How does a small protein get a grip on a surface that mixes oily side chains, exposed backbone and positive charge? Nonpolar groups favor being covered, but polar groups give up water when buried and need partners in return. That is the problem posed here by a DUF3343 domain-containing protein from Intestinibacter.

The target sequence, possibly just one domain, is: MNEMYIISFNSTHQAIKCDKVFGKNEMDYAVLPTPREITQSCGISIKFSIENIDNVKEIIDENQIEYKGMYKIFKQDGKKQVEEIN

The starting binder is a nanobody: QVQLQESGGGLVQAGGSLRLSCAVSGITISDLFSYWYRQAPGKQRELVAIILENGNTIYADSAKGRFTISRDNTKNTVYLQMDNLKPEDTAVYYCNAGDIFDQYWGQGTQVTVSS

Modelled complex:
Amino acid sequence: MNEMYIISFNSTHQAIKCDKVFGKNEMDYAVLPTPREITQSCGISIKFSIENIDNVKEIIDENQIEYKGMYKIFKQDGKKQVEEIN
Amino acid sequence: QVQLQESGGGLVQAGGSLRLSCAVSGITISDLFSYWYRQAPGKQRELVAIILENGNTIYADSAKGRFTISRDNTKNTVYLQMDNLKPEDTAVYYCNAGDIFDQYWGQGTQVTVSS
Repeated sequence: MNEMYIISFNSTHQAIKCDKVFGKNEMDYAVLPTPREITQSCGISIKFSIENIDNVKEIIDENQIEYKGMYKIFKQDGKKQVEEIN
Repeated sequence: QVQLQESGGGLVQAGGSLRLSCAVSGITISDLFSYWYRQAPGKQRELVAIILENGNTIYADSAKGRFTISRDNTKNTVYLQMDNLKPEDTAVYYCNAGDIFDQYWGQGTQVTVSS
């Protein structure tokens, strides 16, 4: 696996809320630690499938989940790279 | 090949304690994160505790004050100390270890708390 997409959060409360909501909606997701490159974020992030980004955004909006950002994580020349998307 | 093996589950009376172990082989856990989930029959799986690469810990509300996640890098093992157990803690407990690209799961260990 050379790339993945995550949602980061400003608080652990919002990350846990997202976990519960995505589980209830049977989303394709996973809980991961937040990469060190994403500063001023809680330590928990949510991995999602980029193919589902429109549905992910809709669910977040419908449930008023507050998040910090969405990011692409990949390796380039053996180094982890983090790019904000949207 | 990477393997995670949970142990330490079993039957315990309410108010009792158990220590779960997650022995890891095939990778070194000192720079990895690890966490415990649990799943009771007919229920959604629930995050219990996370230990980050730097050793910092995060707990779900249901576990705070009762459970402690830790690791022993010399034994390459992650632990979950569970105190003051309640019937609601009855579940299969699974460990995970890895980095953000490659994560590995154990087979689970049953914890049953009788009233």

Everything said here about structures and binding comes from computed predictions, not measurements. Numbering runs sequentially along each chain, without an antibody scheme. Each design is made from, and compared with, the best so far, the incumbent.

## Positions 52 and 100

Binder L52, in CDR2, grazes target P33 and G43, while I100, in CDR3, rests against target M4, P35 and I73. What do L52D and I100Y do together?

The pair is predicted to improve binding and becomes the incumbent. D52 settles against P33. Y100 keeps the isoleucine's partners, reaches target K80 and hydrogen-bonds to the backbone of P33. Nearby, binder Q103 gains a hydrogen bond to the target's V31 backbone. Neither edit can claim the credit alone.

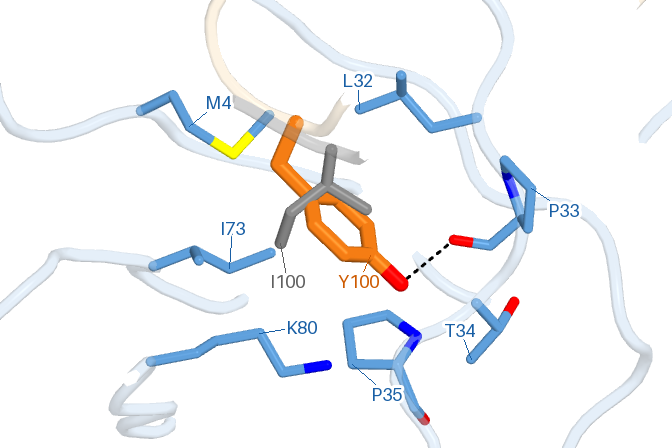
I100Y near target M4, P33, P35, I73 and K80, with the old side chain gray, the new one orange and target residues blue. In every panel, a dashed line is a polar contact in that particular model; some don't hold up in repeat predictions, and the text doesn't count them.

## Leucine at 100

Binder Y100 now spans target M4, P33, P35, I73 and K80. Can Y100L do the same job?

By the model, this design is less likely to bind. Leucine retains only M4, probably because it lacks tyrosine's reach and polar tip.

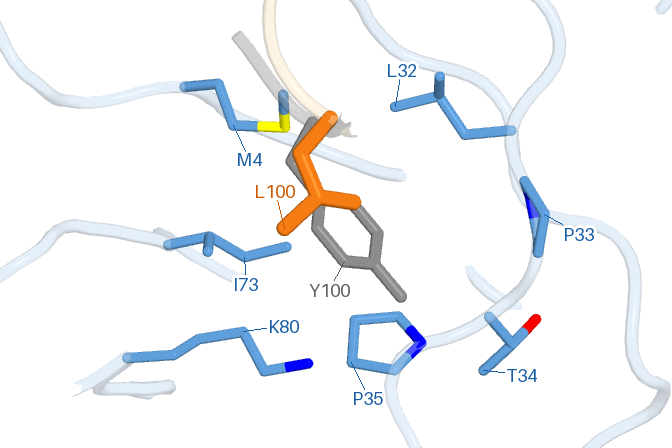
Y100L beside target M4, P33, P35, I73 and K80.

## Lysine at 50

In CDR2, binder I50 lies against I44 on a target strand. How does I50K fare?

It is predicted to impair binding severely. The model cannot place the binder reliably, so there are no new contacts to read. Burying a charge against a hydrocarbon side chain is a plausible cause.

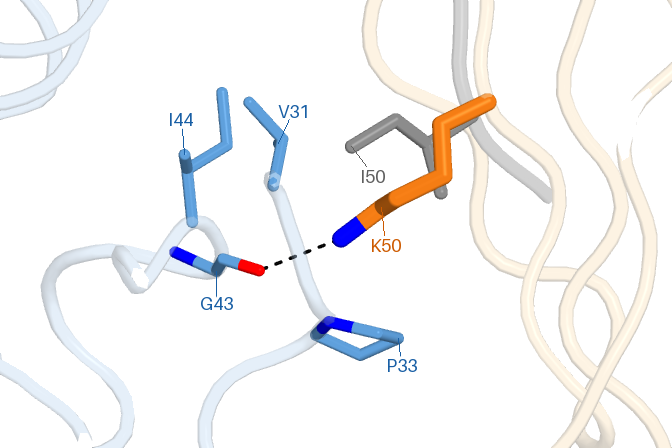
I50K near target V31, P33, G43 and I44.

## Leucine at 50

What about I50L, which offers target I44 an isomer of the present side chain?

Predicted binding is essentially unchanged, and the incumbent stays. L50 only brushes target V31, P33 and I44; binder Q44 meets target G23, and Q103 loses its hydrogen bond. Staying nonpolar at about this size seems sufficient.

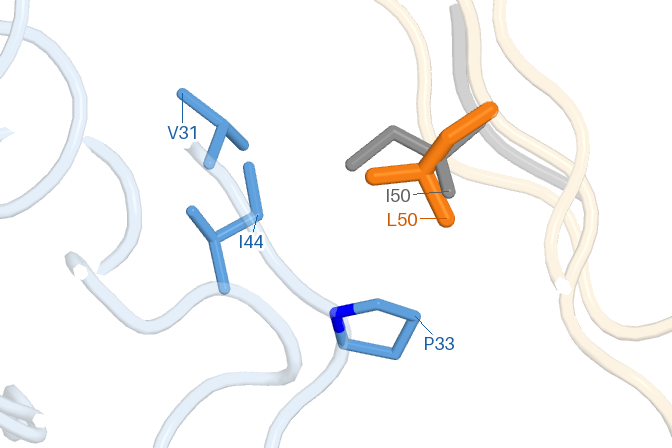
I50L beside target V31, P33 and I44.

## Aspartate at 101

Binder F101, in CDR3, touches target N2, E3, M4 and K75. What happens when F101D trades its ring for a small acid?

The design is far more likely to bind, by the model, and takes over as incumbent. D101 forms a salt bridge with K47 on a target strand, and the interface shifts. Binder Y100 leaves P35, I73 and K80 but hydrogen-bonds to K47 through its own backbone. Framework E46 pairs with K20 on a target helix, and binder I58 meets P33. Charge pairing, with the repositioning that accompanies it, probably outweighs the lost packing.

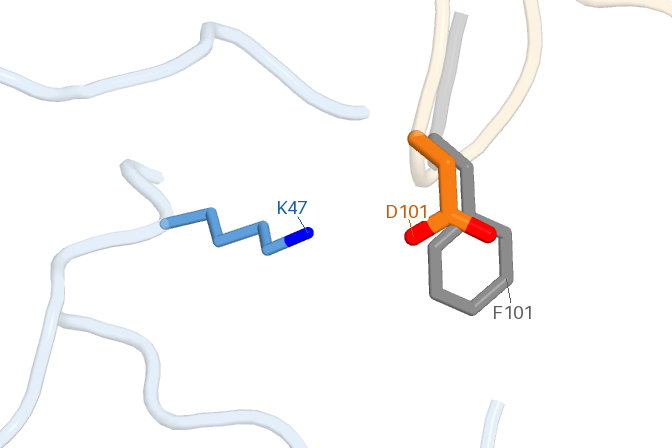
F101D and target K47, with the old binder laid onto the new pose.

## Alanine at 34

Binder S34, in CDR1, has no lasting contact with the target. Can S34A matter?

It is predicted to improve binding, and it is carried forward. A34 makes no steady contact either, and binder I58 loses touch with target P33, so the contacts do not explain the gain. Alanine may help seat its neighbors, binder F33 and Y35.

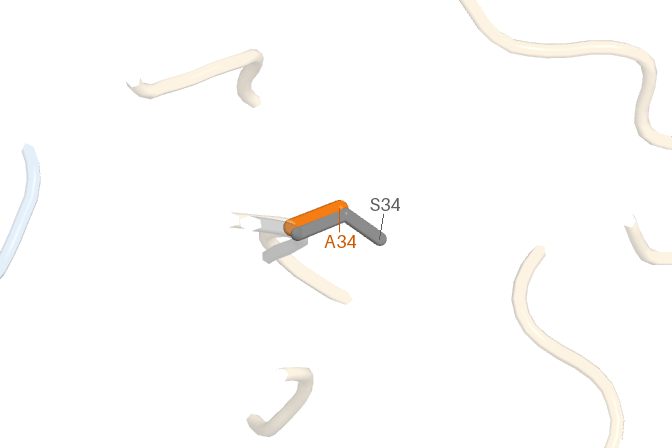
S34A, with no target residue close enough to draw.

## Aspartate at 54

Binder N54, in CDR2, skims R36 on a target loop. What does the negative charge of N54D bring?

The prediction hardly moves, and the edit is not kept. D54 still only skims R36, perhaps too loosely for the charge to count.

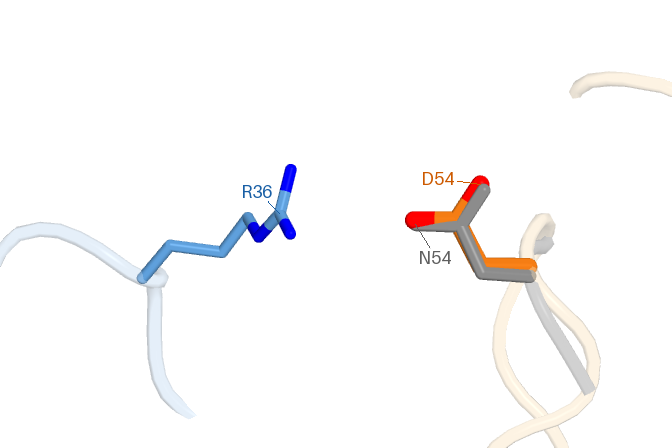
N54D near target R36.

## Asparagine at 102

Binder D102, in CDR3, has no regular target partner. Does removing its charge with D102N make a difference?

The design is about as likely to bind, by the model, so the incumbent stands. N102 finds no partner either, suggesting that this charge contributes little.

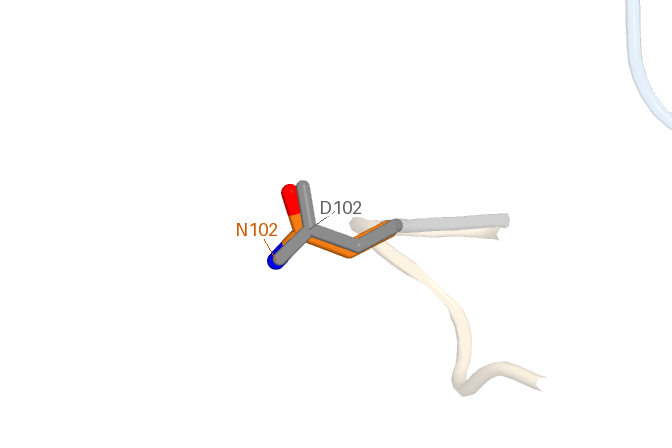
D102N, with no target residue within drawing range.

## Positions 32 and 54

The binder's L32, in CDR1, makes no steady target contact, and N54 lies at the fringe of target R36. What follows from L32A with N54D?

Predicted binding stays level, and neither edit is adopted. A32 remains out of contact, binder Y100 loses target M1, and D54 now forms a salt bridge with R36. Water may compete well for such a peripheral pair.

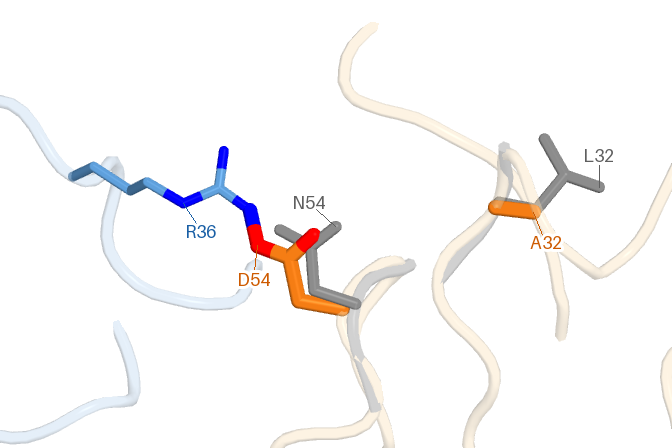
N54D, made together with L32A, near target R36.

## Isoleucine at 100

In the incumbent, binder Y100 covers target M1, M4 and L32, and its backbone bonds to K47. Does Y100I, restoring the starting residue, suit this setting?

The model makes it much less likely to bind. Isoleucine preserves M4, L32 and the backbone bond but loses M1. Since the preceding design lost M1 without a penalty, the broad aromatic ring probably matters more than that contact.

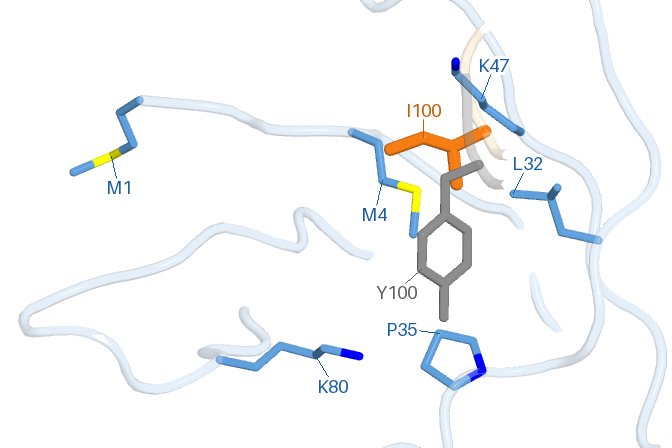
Y100I among target M1, M4, L32, P35, K47 and K80.

## Positions 35 and 58

Binder Y35, in CDR1, leans on target V31 and hydrogen-bonds to its backbone. I58, in CDR2, covers target G43 and I44. How do Y35F and I58R fare together?

They are predicted to impair binding greatly and are discarded. F35 touches target V31, L32 and P33 but has no hydroxyl for the bond. R58 lies against C42 and I44 and bonds to the C42 backbone. The missing hydroxyl, the charge beside I44 or both could be responsible.

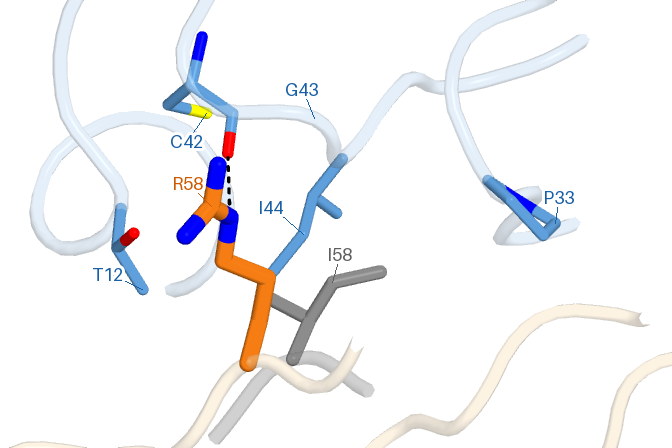
I58R beside target T12, P33, C42, G43 and I44.

## Positions 50 and 103

Binder I50 sits against target P33 and I44, while Q103, in CDR3, grazes target V31 and L32. Is there room for the rings of I50Y and Q103W?

This design is far less likely to bind, by the model, which finds no dependable arrangement for the complex. Crowding is a reasonable guess, but it cannot be pinned on either ring.

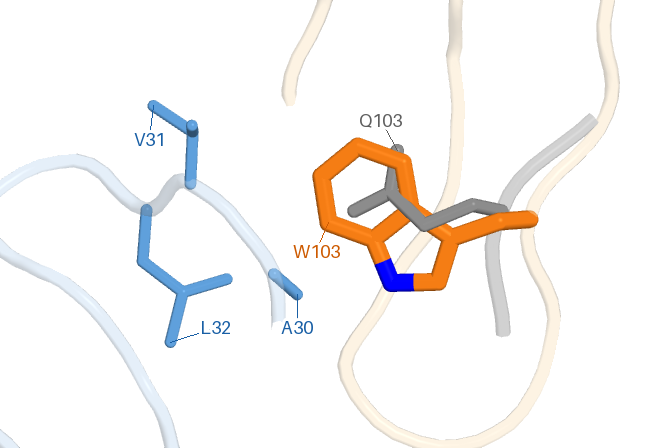
Q103W near target A30, V31 and L32, with the variant laid onto the earlier design's pose.

## Positions 29 and 54

Binder I29, in CDR1, has no steady target contact, and N54 just reaches target R36. What about I29F with N54D?

There is no appreciable change in predicted binding, and the incumbent remains. Neither new residue holds a contact, so the earlier bridge to R36 appears unreliable.

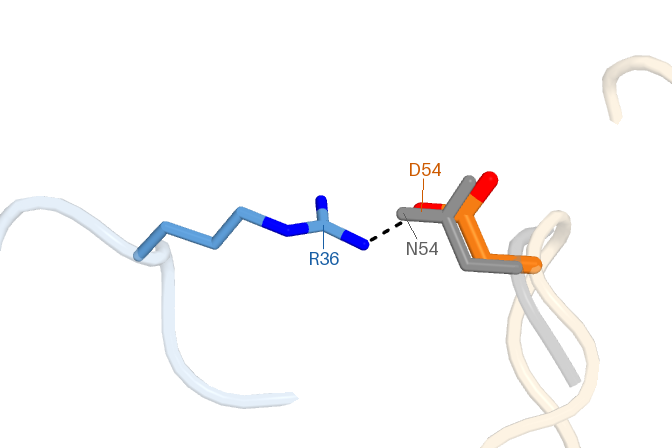
N54D shown with target R36.

## Arginine at 35

Binder Y35 both packs against target V31 and bonds to its backbone. Can Y35R, another hydrogen-bond donor, stand in?

Predicted binding is sharply impaired. R35 keeps the bond but loses the packing, suggesting that a flexible, charged donor is a poor substitute for the ring.

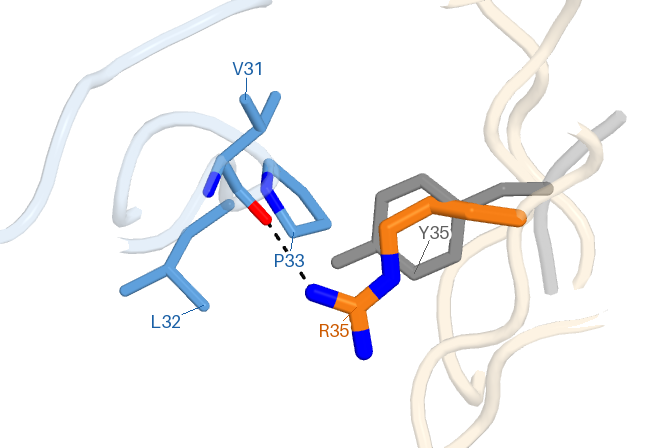
Y35R beside target V31, L32 and P33.

## Positions 35 and 54

Y35H puts a smaller polar ring where the binder's tyrosine meets target V31, and N54P stiffens CDR2 where asparagine skims target R36. What is the result?

By the model, the design is much less likely to bind. Yet H35 retains both bond and packing at V31, and P54 still skims R36. The contacts offer little explanation: histidine may fill the space poorly, or proline may strain the loop.

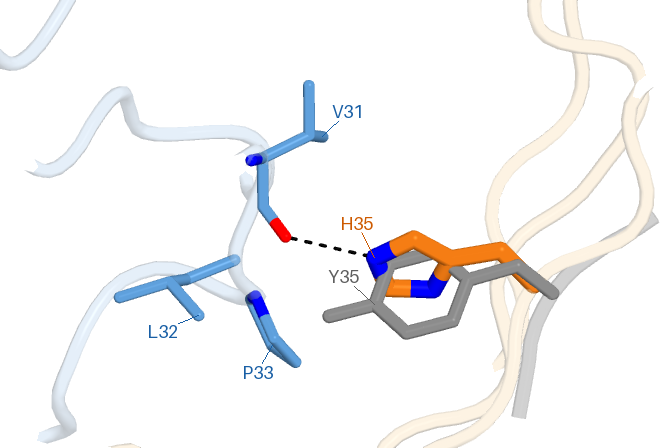
Y35H next to target V31, L32 and P33.

## Positions 35 and 101

Binder Y35 holds target V31, and D101 pairs with target K47. What do the larger side chains of Y35W and D101Y achieve?

Together they are predicted to impair binding heavily. W35 gives up V31 for target L32. Y101 lies on N2, E3 and M4 and bonds to K47 through its backbone, but the salt bridge is gone, as is that between binder E46 and target K20. The new packing apparently cannot repay these losses, though each edit's share is unknown.

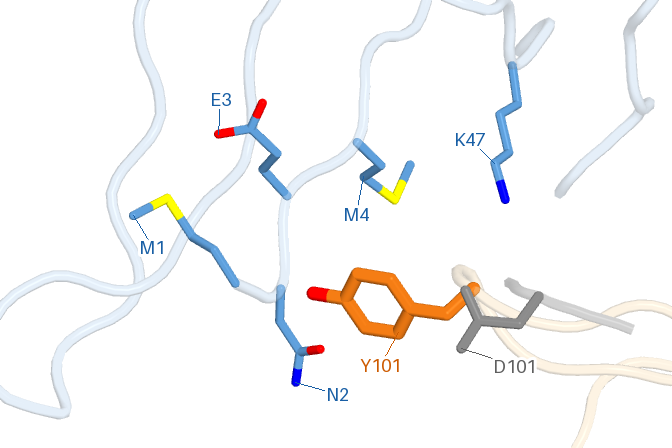
D101Y among target M1, N2, E3, M4 and K47.

## Phenylalanine at 35

Y35F, now by itself, removes only the binder hydroxyl that bonds to target V31. How much does that group matter?

The design is less likely to bind, by the model. F35 still rests on V31, so the missing bond is the likely cost. The steeper drop when I58R accompanied this edit suggests that the arginine added its own penalty.

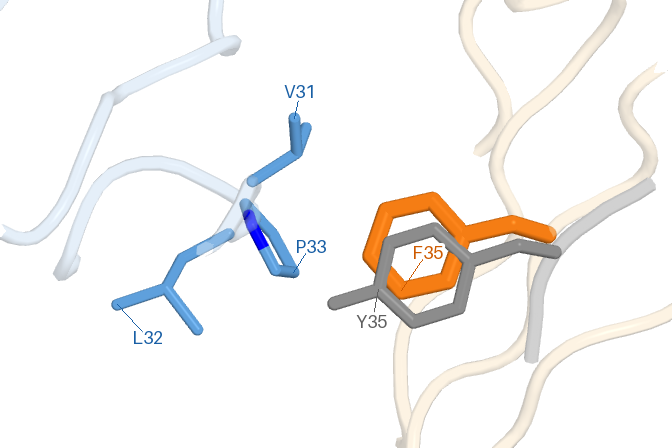
Y35F against target V31, L32 and P33.

## Leucine at 100 beside D101

Binder Y100 has shifted since leucine was first tried and now covers target M1, M4 and L32. How does Y100L fare here?

It is predicted to impair binding by a wide margin. Like isoleucine, leucine keeps M4, L32 and the backbone bond to K47 but loses M1. Aliphatic side chains seem unable to replace tyrosine's broad face.

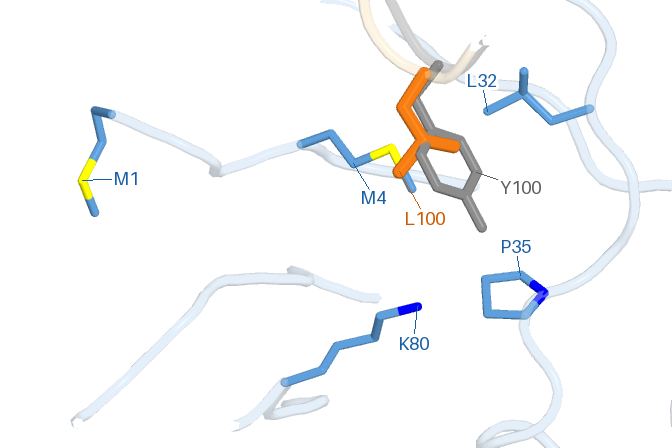
Y100L among target M1, M4, L32, P35 and K80.

## Valine at 52

Binder D52 rests against target P33. Does D52V, a nonpolar partner for a nonpolar ring, suit it?

The model finds this design far less likely to bind. V52 also rests against P33, so the contacts leave the loss unexplained. Aspartate may support the CDR2 loop or suit the partly exposed setting.

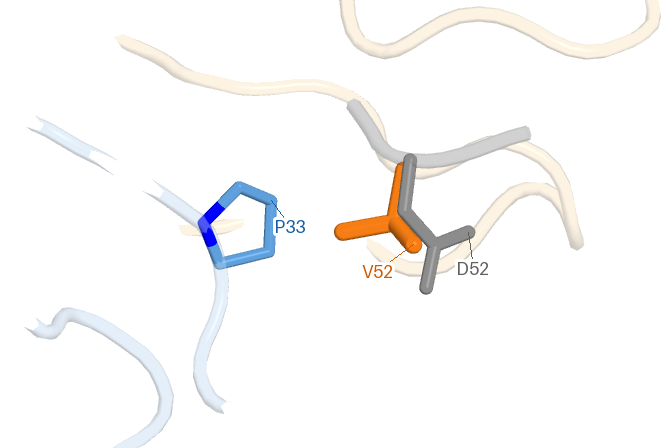
D52V beside target P33.

## What this target wants

The best design carries S34A, L52D, I100Y and F101D, and by the model it is far more likely to bind than the start, with a confidently predicted interface.

Its sequence is: QVQLQESGGGLVQAGGSLRLSCAVSGITISDLFAYWYRQAPGKQRELVAIIDENGNTIYADSAKGRFTISRDNTKNTVYLQMDNLKPEDTAVYYCNAGDYDDQYWGQGTQVTVSS

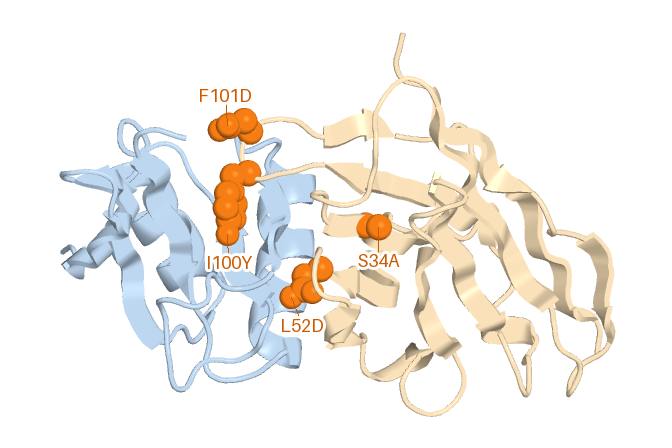
The final complex, with the target pale blue, the binder pale orange and side chains that differ from the start as orange spheres.

The predictions favor a nonpolar center supported by well-placed polar bonds. Binder F33 covers target L32 and P33, I50 covers P33 and I44, and I58 covers G43 and I44, with leucine also tolerated at 50. Binder position 35 wants tyrosine, whose ring and hydroxyl both engage target V31. Position 100 also wants tyrosine, spread over target M1, M4 and L32.

Around this center, the predictions favor acids facing the target's lysines: binder D101 with K47, and E46 with K20, whose backbone also bonds to binder Q44. Aspartate at binder 52 and alanine at 34 are preferred for reasons the contacts do not reveal, while edits at 29, 32 and 102, and aspartate at 54, make little difference.

The predictions argue against positive charge at binder 35 or 50, and probably 58, against aliphatic replacements at 100 and against valine at 52. Bulky rings at 50 and 103 together are also best avoided.